Client: My target is a DUF4224 domain-containing protein from Burkholderiales: MADLILSSLEIEALTGYKQPAMQLTALKAQGFHRARRNAAGQVVLERAHYDAVCTGREQTAPPPALRPVKPPRLRTVT

The starting binder is an antibody Fv: VH: QVQLQQSDAELVKPGASVKISCKASGYTFRGSSMHWAKQKPEQGLEWIGYIWAGIGVIKYNEKFKGKATLTADKSSSTAYMQLNSLTSEDSAVYFCKRGPTGHWGQGTTLTVSS VL: DIQMTQSPASLSVSVGETVTITCRASENINNELAWYQQKQGKSPQLLVYAASKLADGVPSRFSGSGSGTQYSLKINSLQSEDFGSYYCQHSSSLPITFGGGTRLEIK

How does it sit?

Consultant: Every structure and binding effect here is a computer prediction, not a measurement. Binder residues carry HC or LC for heavy or light chain, numbered sequentially along each; unprefixed residues are the target's.

HC W52 and HC I55 cover the helical residues A13 and L14, while LC L94, LC I96 and HC P100 gather around L9. HC S32 hydrogen-bonds to R47, and LC E32 to S8. Salt bridges join HC R30 to E58 and HC R98 to D3.

Client: What does HC G54R/G99D do?

Consultant: HC G54, in CDR-H2, has no steady contact, and HC G99, in CDR-H3, only grazes E10. Predicted binding is stronger, making this mutant the running best. HC R54 rests against C54, and HC D99 forms a salt bridge with R47 despite the like charge of nearby E10. Both probably help by reaching surface that glycine cannot, though their shares are unknown.

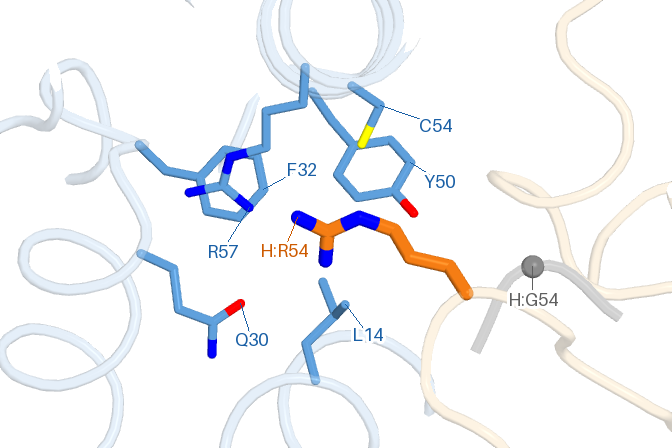
HC G54R, old side chain gray and new orange, with target residues including Y50, C54 and R57 in blue. The close-ups each come from a single predicted structure, whose polar contacts are dashed; the discussion ignores those that don't recur across predictions.

Client: And LC L94I?

Consultant: LC L94, in CDR-L3, lies against L9. Predicted binding is essentially unchanged, so leucine stays. Isoleucine makes no steady contact, suggesting that this particular touch contributes little.

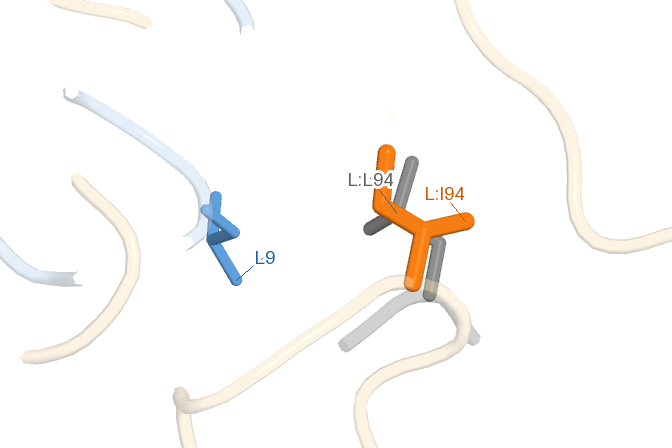
LC L94I beside target L9.

Client: What about HC G31R/P100S with LC S92D?

Consultant: HC G31, in CDR-H1, skims Y50, HC P100 presses on E10, and LC S92 brushes S8 and L9. The trio gives stronger predicted binding and is carried forward.

In a shifted pose, HC R31 lies along Y50 and C54, pairs with D51 and E58, and hydrogen-bonds to T55. LC D92 forms a salt bridge with K18. HC S100 makes little contact, but neighboring HC D99 gains hydrogen bonds to S7. Better charge matching is a plausible cause, although no mutation can be credited alone.

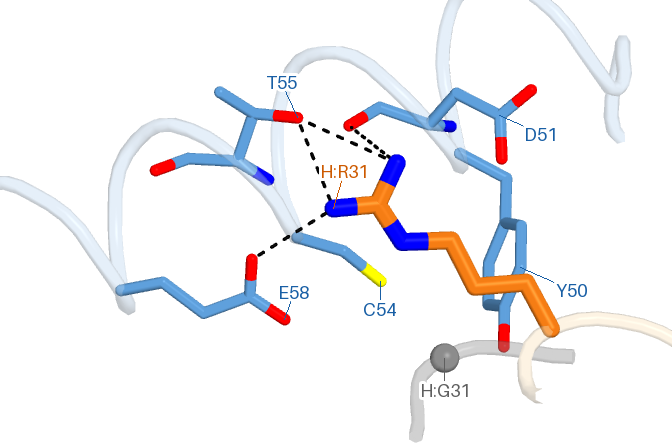
HC G31R with target Y50, D51, C54, T55 and E58.

Client: How does HC R98N/D99V with LC S93E fare?

Consultant: HC R98 currently lies against R47, HC D99 bonds with S7 and R47, and LC S93 just reaches L9. Predicted binding is far weaker, and the mutant is dropped. No reliable pose emerges. Valine can form neither of aspartate's polar links, which may be part of the cost.

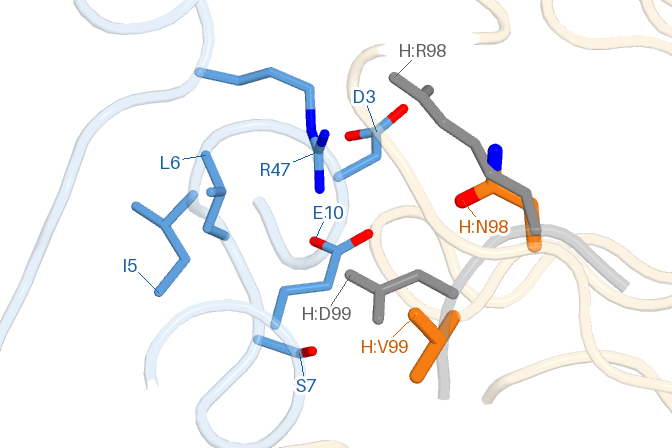
HC R98N/D99V overlaid on the earlier pose, near target D3, S7, E10 and R47.

Client: What happens with HC R31F?

Consultant: HC R31 has those salt bridges to D51 and E58, plus its contacts with Y50, C54 and T55. With phenylalanine, predicted binding is stronger, giving a new running best. The ring lies across Y50, D51, C54 and E58, and HC W52 gains contact with Y50. Covering this helix face can apparently replace pairing with its charges.

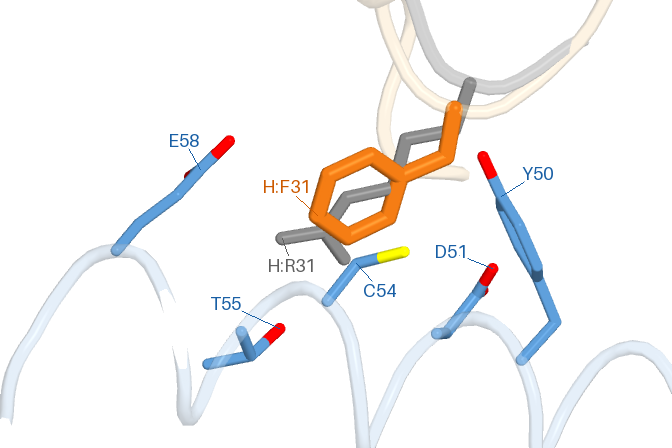
HC R31F with target Y50, D51, C54 and E58.

Client: And HC F29I?

Consultant: HC F29, in CDR-H1, has no lasting contact with the target. Predicted binding comes out weaker, so the running best stands. Isoleucine makes none either, and although LC S91 now meets L9, the contacts don't explain the loss.

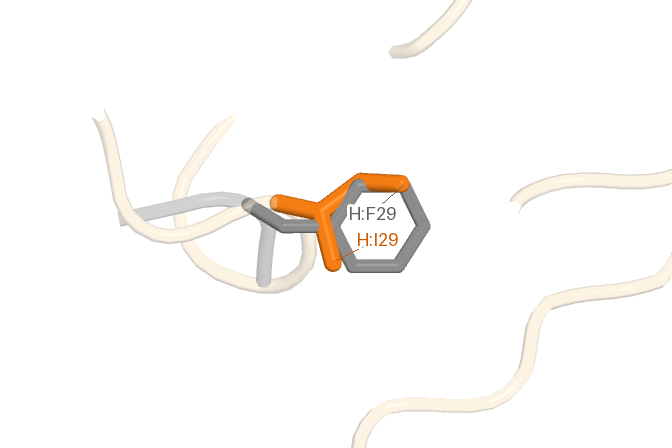
HC F29I, with the old binder overlaid on the new pose and no target residue near enough to draw.

Client: What about HC F31R/T101A?

Consultant: HC F31 covers the helix around C54, and HC T101, in CDR-H3, grazes A2. This pair makes predicted binding much weaker and is set aside. The restored arginine engages R47 and D51, but not C54 or E58, while alanine still grazes A2. HC S33 loses its packing against E10, and HC D99 its bond to the S7 backbone. The loss may thus extend beyond the missing ring.

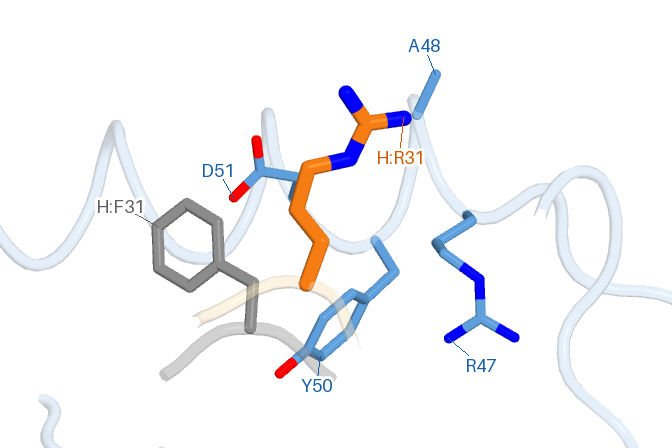
HC F31R near target R47, Y50 and D51, with the old binder overlaid on the new pose.

Client: And those together, HC F29I/F31R/T101A?

Consultant: Again, HC F29 has no steady partner, HC F31 covers the helix, and HC T101 brushes A2. Predicted binding is stronger, although both parts lost separately, and this becomes the running best.

HC R31 pairs with D51, while HC I29 and HC A101 make no steady contact. HC R54 gains a salt bridge to D51, and HC R30 and HC W52 gain hydrogen bonds to Y50. Perhaps the combination lets the loops settle differently; the effects clearly don't simply add.

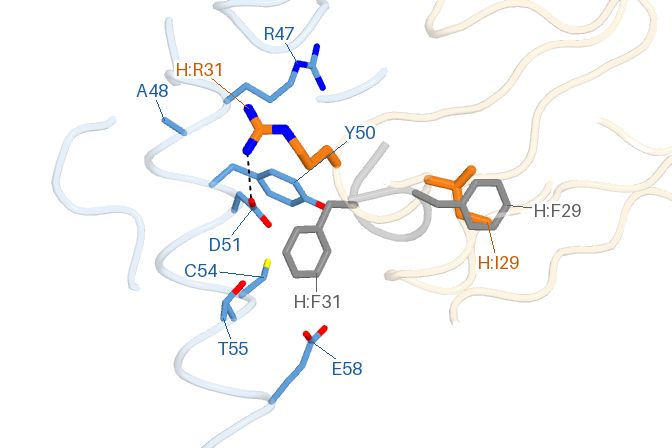
HC F29I/F31R with target residues including R47, Y50, D51 and E58.

Client: What does HC R98Y/D99E with LC L94A do?

Consultant: HC R98 now pairs with D3, HC D99 holds S7 and R47, and LC L94 touches L9. Far weaker predicted binding rules this mutant out. The pose moves, both CDR-H3 salt bridges vanish, and alanine scarcely reaches L9. HC E99 remains near E10, so it may suffer the repulsion without the compensating bonds.

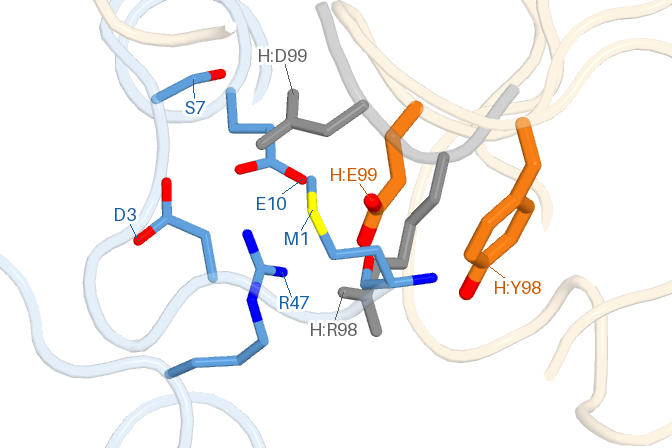
HC R98Y/D99E with target D3, S7, E10 and R47.

Client: How about HC S32H?

Consultant: HC S32, in CDR-H1, hydrogen-bonds to R47. Predicted binding becomes much weaker, so serine stays. Histidine leans on R47 without that bond, and neighboring HC S33 loses its hold on E10. The ring seems too bulky for a site suited to a small hydroxyl.

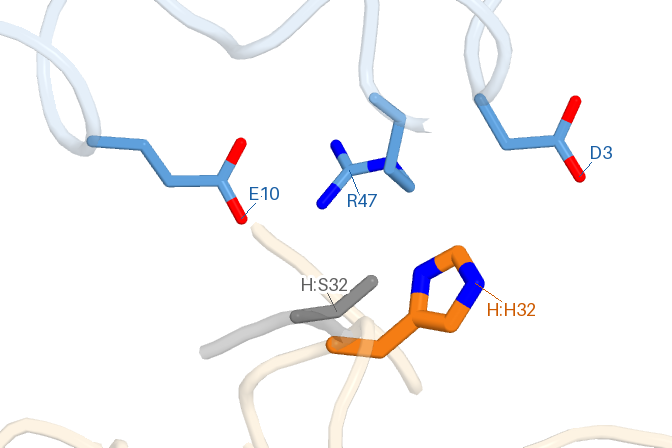
HC S32H with target D3, E10 and R47.

Client: And HC R31K/W52M with LC E32Y?

Consultant: HC R31 pairs with D51, HC W52 in CDR-H2 spans L6, E10, A13, L14 and Y50, and LC E32 in CDR-L1 bonds to S8. Here predicted binding is far weaker, and nothing is kept. There is no dependable pose to inspect. Losing tryptophan's broad surface is a reasonable suspect, but the other mutations could matter too.

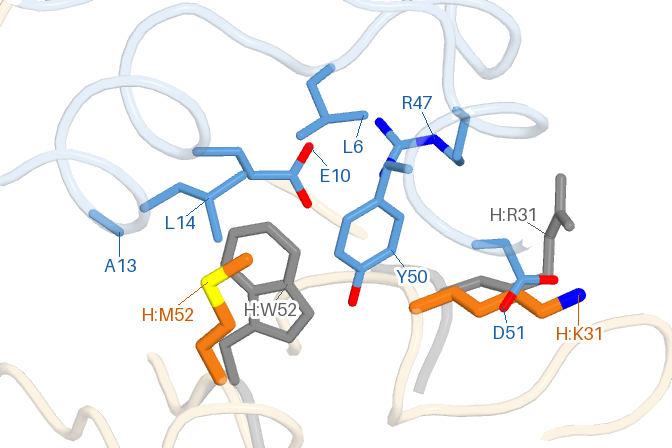
HC R31K/W52M overlaid on the earlier pose, near target L6, A13, L14, Y50 and D51.

Client: What about HC D99R?

Consultant: HC D99 sits against E10, bonding with S7 and R47. Reversing its charge leaves predicted binding far weaker, so aspartate remains. The complex cannot be placed with confidence. Arginine might have suited E10, but its bulk and repulsion from R47 probably dominate.

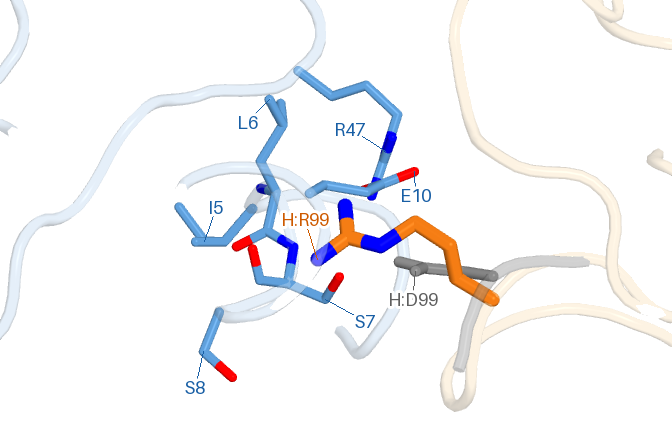
HC D99R overlaid on the earlier pose, near target S7, E10 and R47.

Client: How does LC I96V fare?

Consultant: LC I96, in CDR-L3, rests on L9. Predicted binding stays about level, and isoleucine is retained. The shorter valine only brushes L9, while HC Y50 picks up contact with A13. This edge appears to tolerate modest trimming.

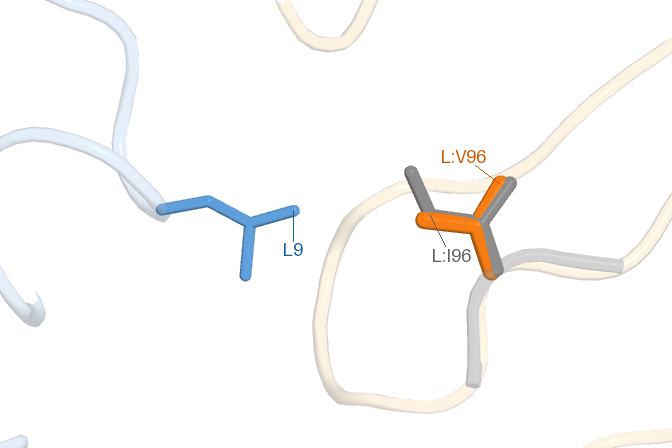
LC I96V beside target L9.

Client: And HC R54Y with LC S91M?

Consultant: HC R54 lies on Y50 and C54, pairs with D51 and E58, and bonds to T55; LC S91 skims S8 and L9. Predicted binding is much weaker, leaving the running best in place. In an altered pose, tyrosine keeps only C54, methionine hardly meets L9, and HC S32 loses its bond to R47. Removing a positive charge from this acidic patch likely contributes.

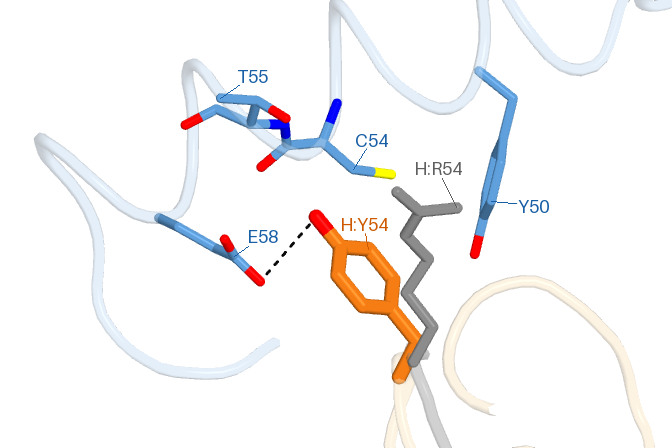
HC R54Y near target Y50, C54, T55 and E58, with the old binder overlaid on the new pose.

Client: What happens with HC R31Y and LC D92G/L94F?

Consultant: HC R31 engages R47 and D51, LC D92 has a backbone hydrogen bond with K18, and LC L94 meets L9. The mutant shows far weaker predicted binding and is discarded. Without a trustworthy pose, the cause is unclear. Phenylalanine was favored at HC position 31 earlier, so a ring there cannot simply be blamed.

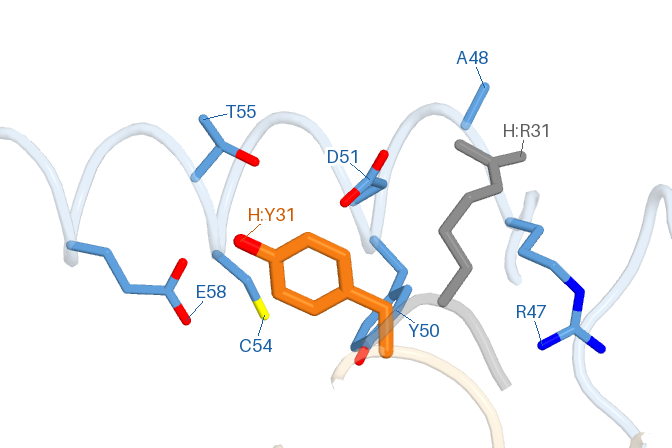
HC R31Y overlaid on the earlier pose, near target R47, Y50, D51 and C54.

Client: Which design is best overall?

Consultant: The one carrying HC F29I/G31R/G54R/G99D/P100S/T101A and LC S92D, with predicted binding far stronger than at the start: VH: QVQLQQSDAELVKPGASVKISCKASGYTIRRSSMHWAKQKPEQGLEWIGYIWARIGVIKYNEKFKGKATLTADKSSSTAYMQLNSLTSEDSAVYFCKRDSAGHWGQGTTLTVSS VL: DIQMTQSPASLSVSVGETVTITCRASENINNELAWYQQKQGKSPQLLVYAASKLADGVPSRFSGSGSGTQYSLKINSLQSEDFGSYYCQHSDSLPITFGGGTRLEIK

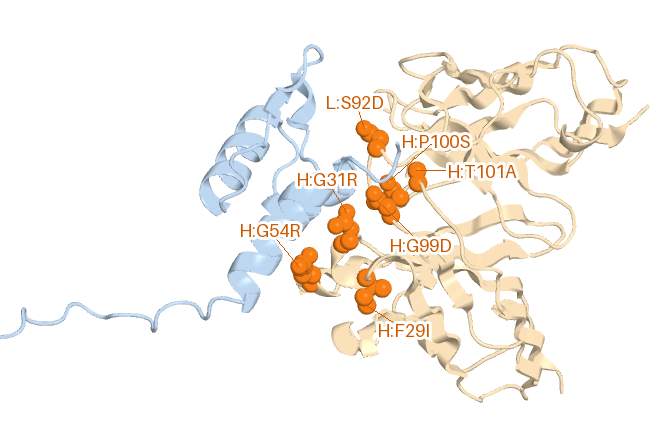
The final complex, target pale blue and binder pale orange, with side chains changed from the start as orange spheres.

Client: So what does this target want from a binder?

Consultant: The predictions favor a broad aromatic at HC W52 over A13, L14 and Y50, surrounded by matched polar groups: a short acid at HC D99 for S7 and R47, small hydroxyls at HC S32 and HC S33 for R47 and E10, and arginines at HC R54 for D51 and E58 and at HC R98 for D3. HC position 31 takes arginine or phenylalanine, depending on the surrounding loops, and the aliphatic LC residues around L9 tolerate small changes.

They argue most directly against bulk at HC position 32 and positive charge at HC position 99. Replacing HC W52, HC R54 or HC R98 also looks risky, though that evidence comes only from combined mutations.